# A Minibinder Against a ParE-like Toxin Domain

An arginine stood on a loop of our target, a ParE-like toxin domain-containing protein, with another arginine and a lysine close by. We faced this site with a 93-residue minibinder.

The target sequence: MNTIQNILANCPHQVSPCHKAKVWEIDQSLRAGTPFPILGGKRVRCREGLLRFKIGSAWRLLYQTTANGYVPCALISRQCLERELKRRRAIKVYNLQSQEK

The starting binder: SKEMLEYLMAKLELEDMEFDVEEMYAQIPIWQDAIRKVKAKIIADGGKSKEDVAKFNKWTKGLPNYIAEYESDKKAMLAFRAKVEAMKAKLAQ

Folding the sequences together gives this model.
């Protein structure tokens, strides 16, 4: 199980102290019951239950919805997330073309 | 064909945008219900929980901004939908 402590300890060096403070603020607010949309969170279709929060323009904080609440998954770059979403769509297109012949 | 691949990629991106817009819309009544519940708690305890009052104020101020973001994202999705429909029509020629 990932914690915010572990995520921040292993995050890219380019993540600034003010961005780390924002990550903590989001996590504390979620634990206190703030609805995720109020914090700028959105669901991401590519994986069921995945939530994404913006940390400045460069970073994205990901949570997984579970039966017991929201569990932090990762803090990654915006480009990395966008690349993964595009890759998943390309796989779907490939599968659709194989079925259509 | 290259055109068919571009169309299918765009169609799937549109489906993701439609999902996002639908999810944002679905959260509005959930947000409103959360506000109603915390207001009921404030009334029931005579306003003694400063934490609940702060939640109510923050959530009530945030909802219009969320709705504005929803409307903006919906507009962008509809514009992209029109582009995808144009791509589909071009393939039919």
């Amino acid at each position: 199980m990932n914690t915010i402590q572990n995520i921040l300890a292993n995050c890219p060096h380019q993540v600034s102290p003010c961005h780390k403070a924002k990550v903590w603020e989001i996590d504390q607010s979620l634990r206190a019951g703030t609805p995720f949309p109020i914090l700028g969170g959105k669901r991401v279709r590519c994986r069921e239950g995945l939530l994404r929060f913006k940390i400045g323009s460069a970073w994205r904080l990901l949570y997984q919805t579970t039966a017991n609440g929201y569990v932090p998954c990762a803090l990654i770059s915006r480009q990395c997330l966008e690349r993964e979403l595009k890759r998943r769509r390309a796989i779907k297109v490939y599968n659709l073309q194989s079925q259509e012949k | 064909s290259k055109e068919m691949l571009e169309y299918l990629m765009a169609k799937l991106e549109l489906e993701d945008m439609e999902f996002d817009v639908e999810e944002m819309y679905a959260q509005i009544p959930i947000w409103q219900d959360a506000i109603r519940k915390v207001k009921a708690k404030i009334i029931a305890d005579g306003g003694k929980s400063k934490e609940d009052v702060a939640k109510f104020n923050k959530w009530t101020k945030g909802l219009p901004n969320y709705i504005a973001e929803y409307e903006s994202d919906k507009k962008a999705m509809l514009a992209f939908r029109a582009k995808v429909e144009a791509m589909k029509a071009k393939l039919a020629q």

Every structure and binding effect here was computed, not measured.

That arginine was the target's Arg45, and its neighbours were Arg43 and Lys42. The binder's first helix ran past them, from a target helix bearing Arg89 and Val93 to a patch around the target's Pro37 and Ile38, which the second helix also reached. Each round began from the best design so far, the parent sequence.

## Aspartate in place of Phe19

With aspartate in place of Phe19, predicted affinity moved downward. The phenylalanine, on the first helix, had rested against the target's Arg43 and Arg45. An acid might seem a natural partner for arginines, but this variant could not be placed reliably, so blaming the lost ring remained an inference.

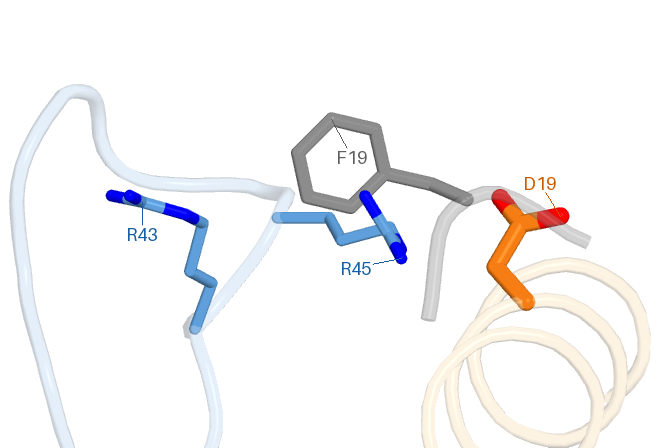
Aspartate (orange) in place of Phe19 (gray), with the target's Arg43 and Arg45 in blue. Each close-up shows one of several predicted models, with close polar atoms joined by dashes; the text follows the consensus of the predictions, so the two can differ.

## Tryptophan in place of Glu15, valine in place of Lys55

Computationally, the binder carrying tryptophan in place of Glu15 and valine in place of Lys55 bound less favorably than the parent sequence. Glu15 had formed a salt bridge with the target's Arg45, and Lys55 a hydrogen bond to the target's backbone at Ala32. Neither replacement offered the same chemistry, but the modelled arrangement was uncertain and their effects could not be separated.

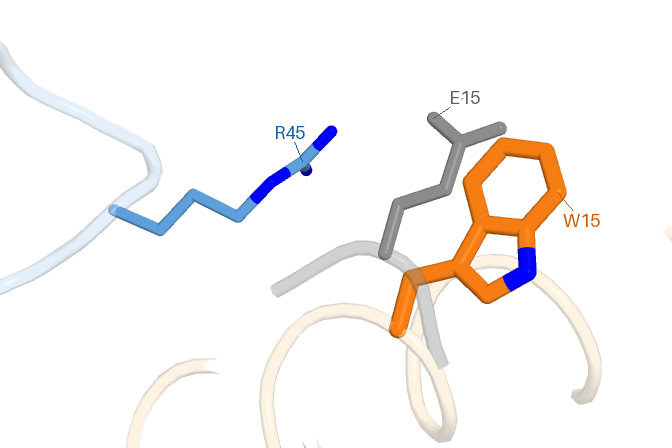
Tryptophan in place of Glu15, with the target's Arg45.

## Glutamate in place of Met24

The complex with glutamate in place of Met24 was predicted to be about as tight as before. The glutamate kept methionine's contact with the target's Lys42 and added a salt bridge, whose benefit may have been offset by stripping water from the charges. The mutation was not kept.

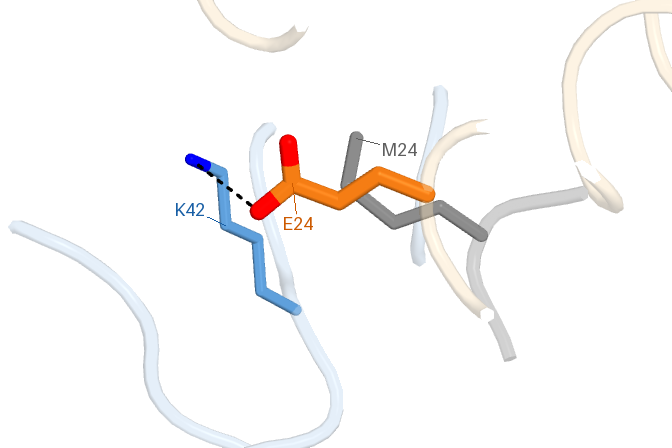
Glutamate in place of Met24, with the target's Lys42.

## Tryptophan in place of Phe19

With tryptophan in place of Phe19, computed affinity hardly moved. The larger ring still lay against the target's Arg43 and Arg45 and also reached Val44 between them. Either flat aromatic face apparently suited the arginines, and phenylalanine stayed.

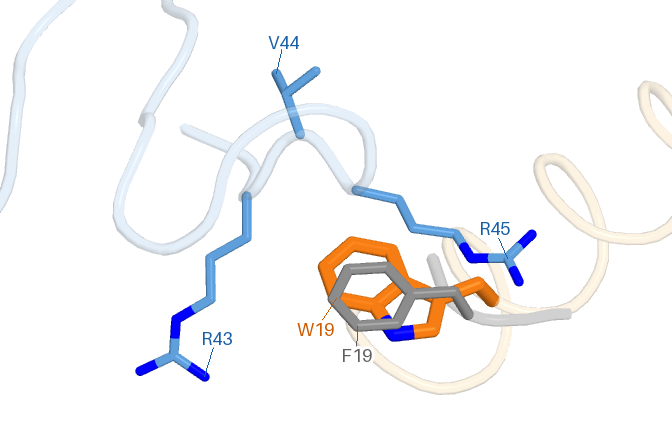
Tryptophan in place of Phe19, with the target's Arg43, Val44 and Arg45.

## Threonine in place of Leu5

In the model, the binder carrying threonine in place of Leu5 bound more favorably than the parent sequence. Leucine, near the start of the first helix, had only grazed the target's Val93 and Gln97. Threonine hydrogen-bonded to that glutamine, plausibly a better use of the position, and was carried forward.

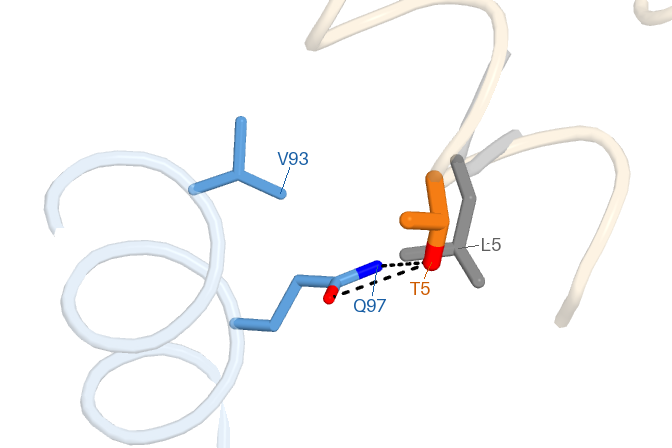
Threonine in place of Leu5, with the target's Val93 and Gln97.

## Isoleucine in place of Trp59

The complex with isoleucine in place of Trp59 was predicted to be looser. From the second helix, tryptophan had covered the target's Thr34, Pro35 and Ile38, whereas isoleucine reached only Ile38. The binder's Tyr66 also left the target's Pro37. This patch seemed to need breadth as well as hydrophobicity.

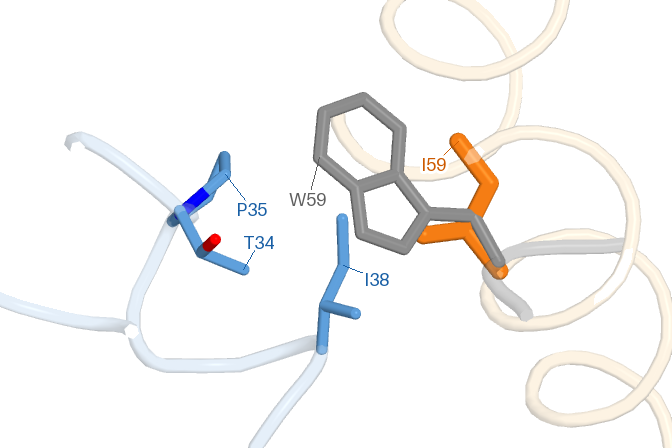
Isoleucine in place of Trp59, with the target's Thr34, Pro35 and Ile38.

## Aspartate in place of Glu15

With aspartate in place of Glu15, modelled affinity fell. The salt bridge to the target's Arg45 survived, though the shorter acid may have made it less comfortably. The binder's Trp59 slipped off the target's Pro35, but the contacts gave no clear explanation.

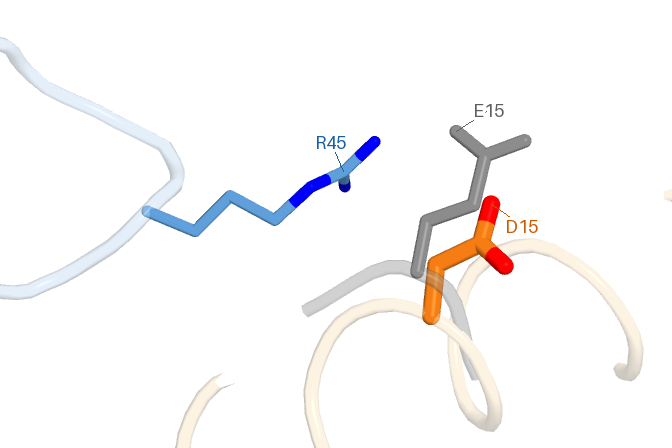
Aspartate in place of Glu15, with the target's Arg45.

## Glutamate in place of Asp20

Computationally, the binder carrying glutamate in place of Asp20 bound more favorably, and it became the parent sequence. Aspartate had brushed the target's Arg43, while glutamate had no lasting partner. Elsewhere, the binder's Phe19, Gln27 and Ala34 gained the target's Val44, Phe36 and Pro35, respectively, although its Trp59 lost that proline. Any benefit was probably indirect.

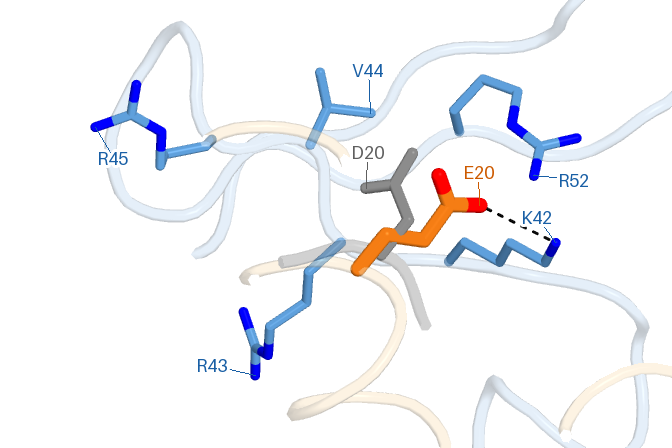
Glutamate in place of Asp20, with the target's Lys42 through Arg45, and Arg52.

## Histidine in place of Phe19

The complex with histidine in place of Phe19 was predicted to be far looser. Where phenylalanine had spanned the target's Arg43, Val44 and Arg45, histidine touched only Arg45, and the binder's Glu15 lost its salt bridge to that arginine. A smaller, more polar ring apparently could not support this loop.

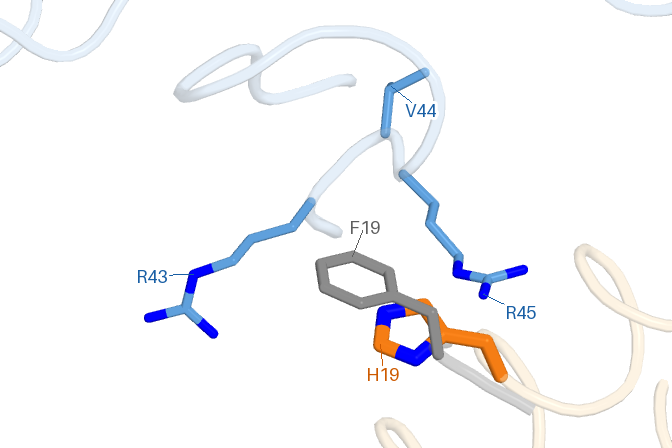
Histidine in place of Phe19, with the target's Arg43, Val44 and Arg45.

## Glutamine in place of Phe19

With glutamine in place of Phe19, expected affinity dropped. Glutamine held none of the ring's contacts, and the bridge from the binder's Glu15 to the target's Arg45 again disappeared. Together, the variants here suggested a need for a large, hydrophobic ring.

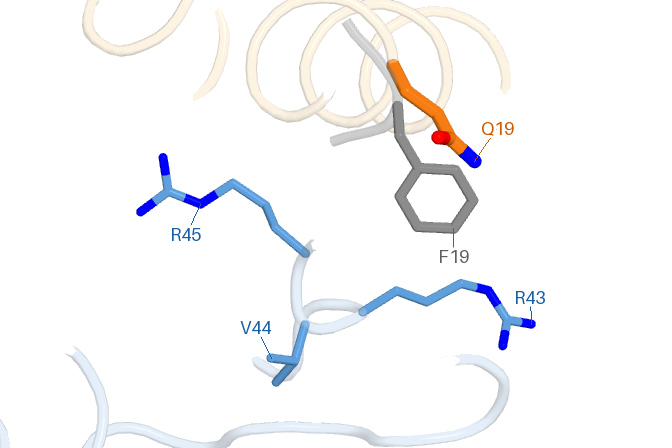
Glutamine in place of Phe19, with the target's Arg43, Val44 and Arg45.

## Proline in place of Asp73

In the model, the binder carrying proline in place of Asp73 bound less favorably. Aspartate's salt bridge to the target's Lys42 vanished, as did the one from the binder's Glu69, a turn away. Proline removed a charge and, lacking a backbone amide hydrogen, may also have distorted the second helix.

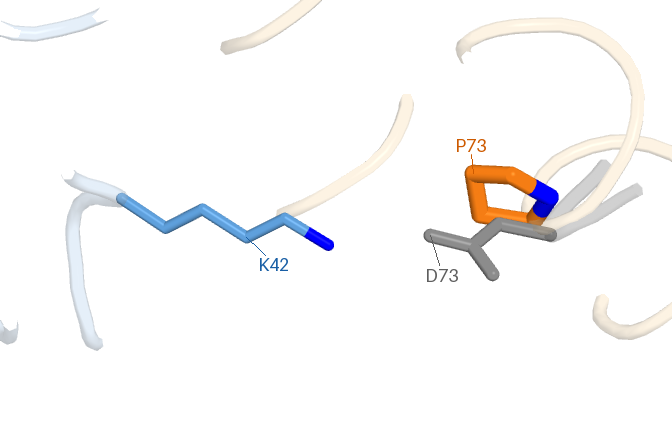
Proline in place of Asp73, with the target's Lys42.

## Lysine in place of Ala82

The complex with lysine in place of Ala82 was computed to be about as tight as before. Neither residue, late in the second helix, engaged the target, which probably explained the indifference. Alanine stayed.

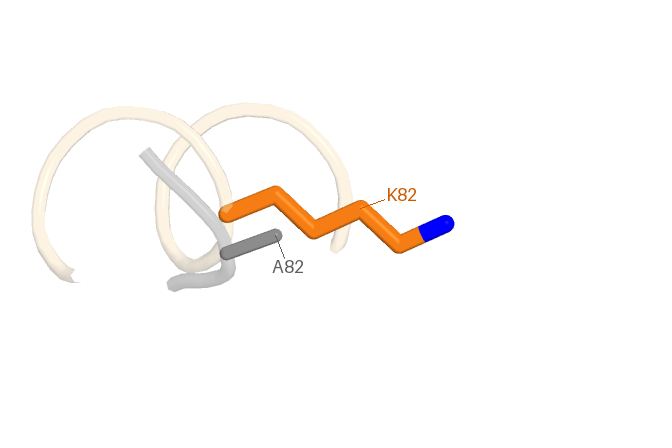
Lysine in place of Ala82, with no target residue near enough to draw.

## Phenylalanine in place of Leu12, leucine in place of Ala34

With phenylalanine in place of Leu12 and leucine in place of Ala34, predicted affinity moved upward. Phe12 kept the contacts with the target's Arg89 and Lys92 and added its Val93. Leu34, like alanine, met the target's Pro35, and the binder's Leu8 gained the target's Leu96. Extra nonpolar packing may have helped, though neither mutation could be credited alone. Both were carried forward.

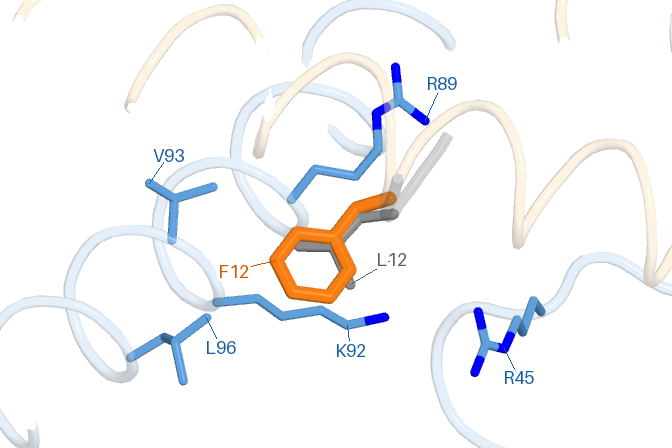
Phenylalanine in place of Leu12, with the target's Arg45, Arg89, Lys92, Val93 and Leu96.

## Valine in place of Ile30

Computationally, the binder carrying valine in place of Ile30 bound comparably to the parent sequence. Neither side chain held a lasting contact with the target, so trimming a carbon seemed to matter little. Isoleucine remained.

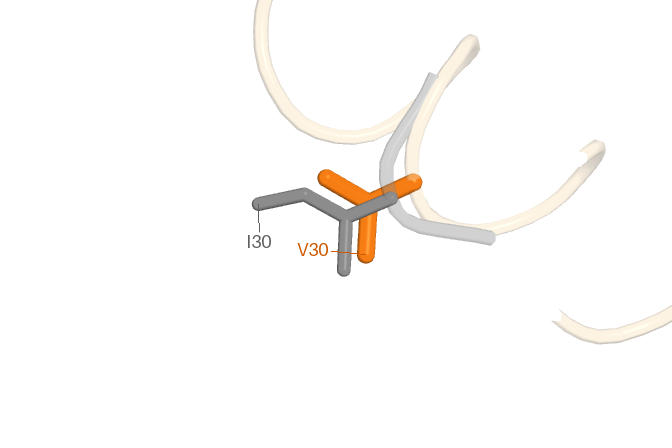
Valine in place of Ile30, with no target residue near enough to draw.

## Leucine in place of Phe12, aspartate in place of Glu23, tyrosine in place of Gln27

The complex with leucine in place of Phe12, aspartate in place of Glu23 and tyrosine in place of Gln27 was predicted to be tighter, and all three entered the parent sequence. Leu12 gave up the target's Val93. Asp23 kept the salt bridge to the target's Arg43 without glutamate's packing, and Tyr27 took over glutamine's contact with the target's Pro37. Aromatic rings often suit proline, but this round isolated no mutation, and the contacts, which thinned overall, did not explain the gain.

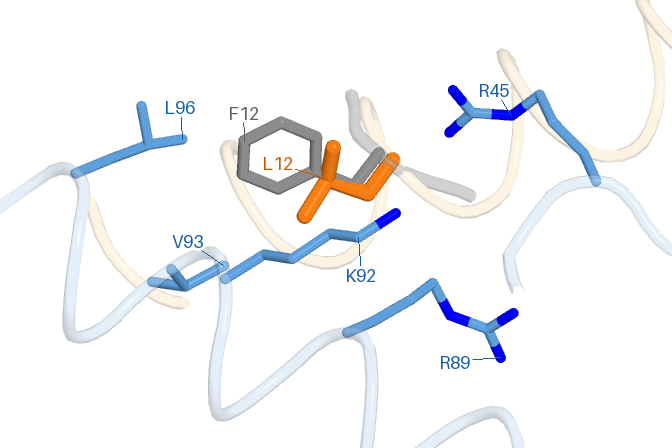
Leucine in place of Phe12, with the target's Arg45, Arg89, Lys92, Val93 and Leu96.

## Glutamate in place of Leu34

With glutamate in place of Leu34, computed affinity fell steeply. Leucine by then only skimmed the target's Pro35 and Ile38, and glutamate found no stable partner. So little lost contact could hardly explain the drop; perhaps a charge was costly beside this nonpolar patch.

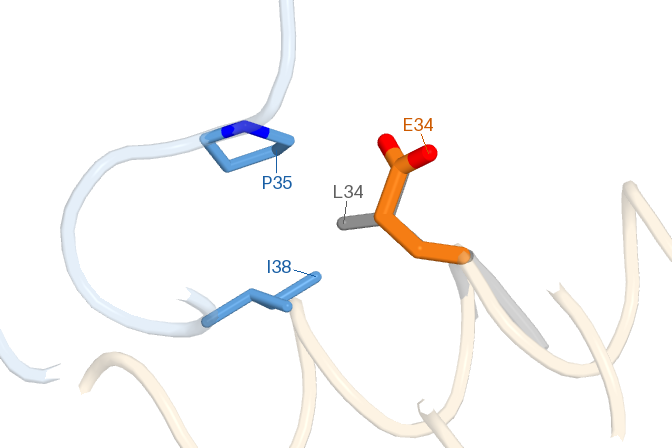
Glutamate in place of Leu34, with the target's Pro35 and Ile38.

## Tryptophan in place of Thr5, tyrosine in place of Leu8, phenylalanine in place of Trp31

In the model, the binder carrying tryptophan in place of Thr5, tyrosine in place of Leu8 and phenylalanine in place of Trp31 bound less favorably. Trp5 traded the hydrogen bond to the target's Gln97 for packing against its Ala90, Val93 and Tyr94. Tyr8 kept the target's Val93 but also lost Gln97, while Phe31 still met the target's Ile38. Releasing that glutamine may have mattered, but no single mutation could be blamed.

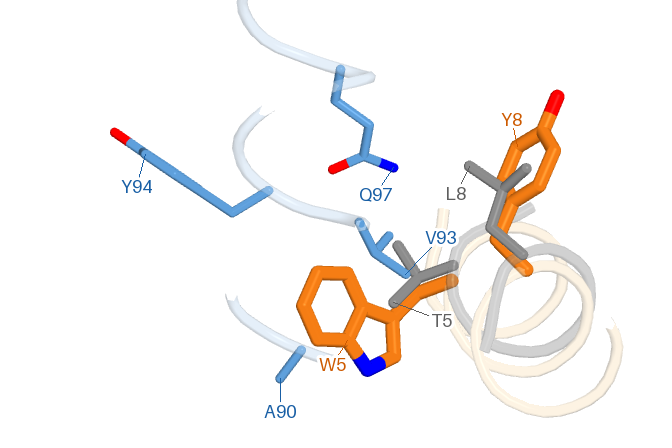
Tryptophan in place of Thr5 and tyrosine in place of Leu8, with the target's Ala90, Val93, Tyr94 and Gln97.

## Tryptophan in place of Met9, leucine in place of Trp59

The complex with tryptophan in place of Met9 and leucine in place of Trp59 was predicted to be less tight. Flexible methionine had nestled among the target's Lys86, Arg89, Ala90 and Val93, whereas the rigid ring reached only Val93. Leu59 preserved the contact with the target's Ile38 using a smaller side chain. Either mutation, or both, could have been responsible.

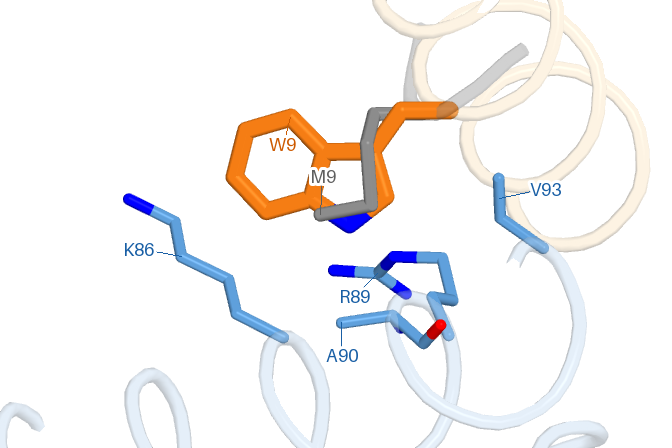
Tryptophan in place of Met9, with the target's Lys86, Arg89, Ala90 and Val93.

## Isoleucine in place of Leu12, arginine in place of Asp23, alanine in place of Tyr27

With isoleucine in place of Leu12, arginine in place of Asp23 and alanine in place of Tyr27, predicted affinity moved sharply downward. Ile12 still touched the target's Arg89 and Lys92, and Ala27 the target's Pro37, but Arg23 lost the salt bridge to the target's Arg43. Repulsion between like charges was a plausible cause, though inseparable from the missing tyrosine ring and the change at position 12.

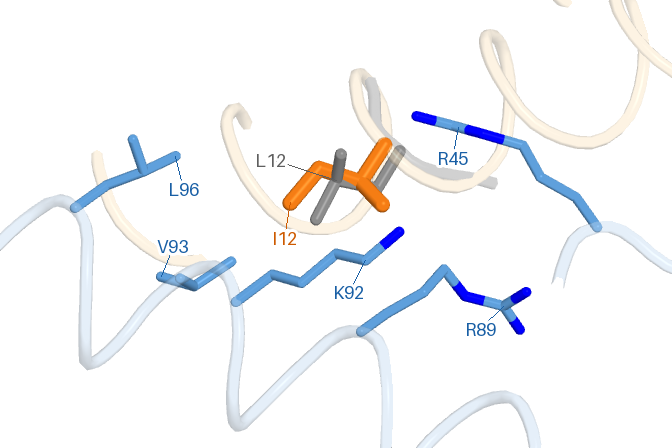
Isoleucine in place of Leu12, with the target's Arg45, Arg89, Lys92, Val93 and Leu96.

## What this target wanted from a binder

The best design came from round fifteen and was predicted to bind far better than the start, with a confidently modelled interface. It carried threonine in place of Leu5, glutamate in place of Asp20, aspartate in place of Glu23, tyrosine in place of Gln27 and leucine in place of Ala34.

Its sequence: SKEMTEYLMAKLELEDMEFEVEDMYAYIPIWQDLIRKVKAKIIADGGKSKEDVAKFNKWTKGLPNYIAEYESDKKAMLAFRAKVEAMKAKLAQ

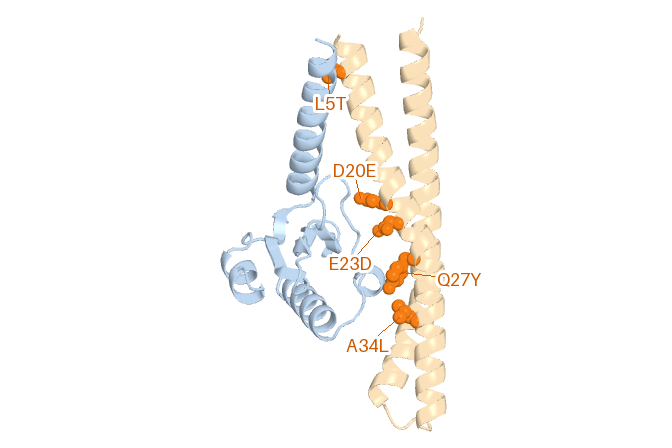
The whole final complex, with the target pale blue, the binder pale orange and side chains that differ from the start as orange spheres.

At the target's basic loop, the predictions favored phenylalanine or tryptophan at binder position 19, surrounded by acids. The binder's Glu15 and Asp16 paired with the target's Arg45, its Asp23 with Arg43, and its Glu69 and Asp73 with Lys42. Glutamate was preferred to aspartate at positions 15 and 20.

Along the target's helix, they favored threonine at binder position 5 for its hydrogen bond, with Leu8, Met9 and Leu12 supplying the packing. Around the target's Pro37 and Ile38, the best design offered bulky, largely nonpolar residues: Tyr27, Trp31, Leu34 and Trp59.

The predictions argued against smaller polar residues at binder position 19, an acid at 34, a smaller side chain at 59 and proline at 73. Less certainly, since these came only in combinations, they also disfavored large rings at 5, 8 and 9 and a positive charge at 23.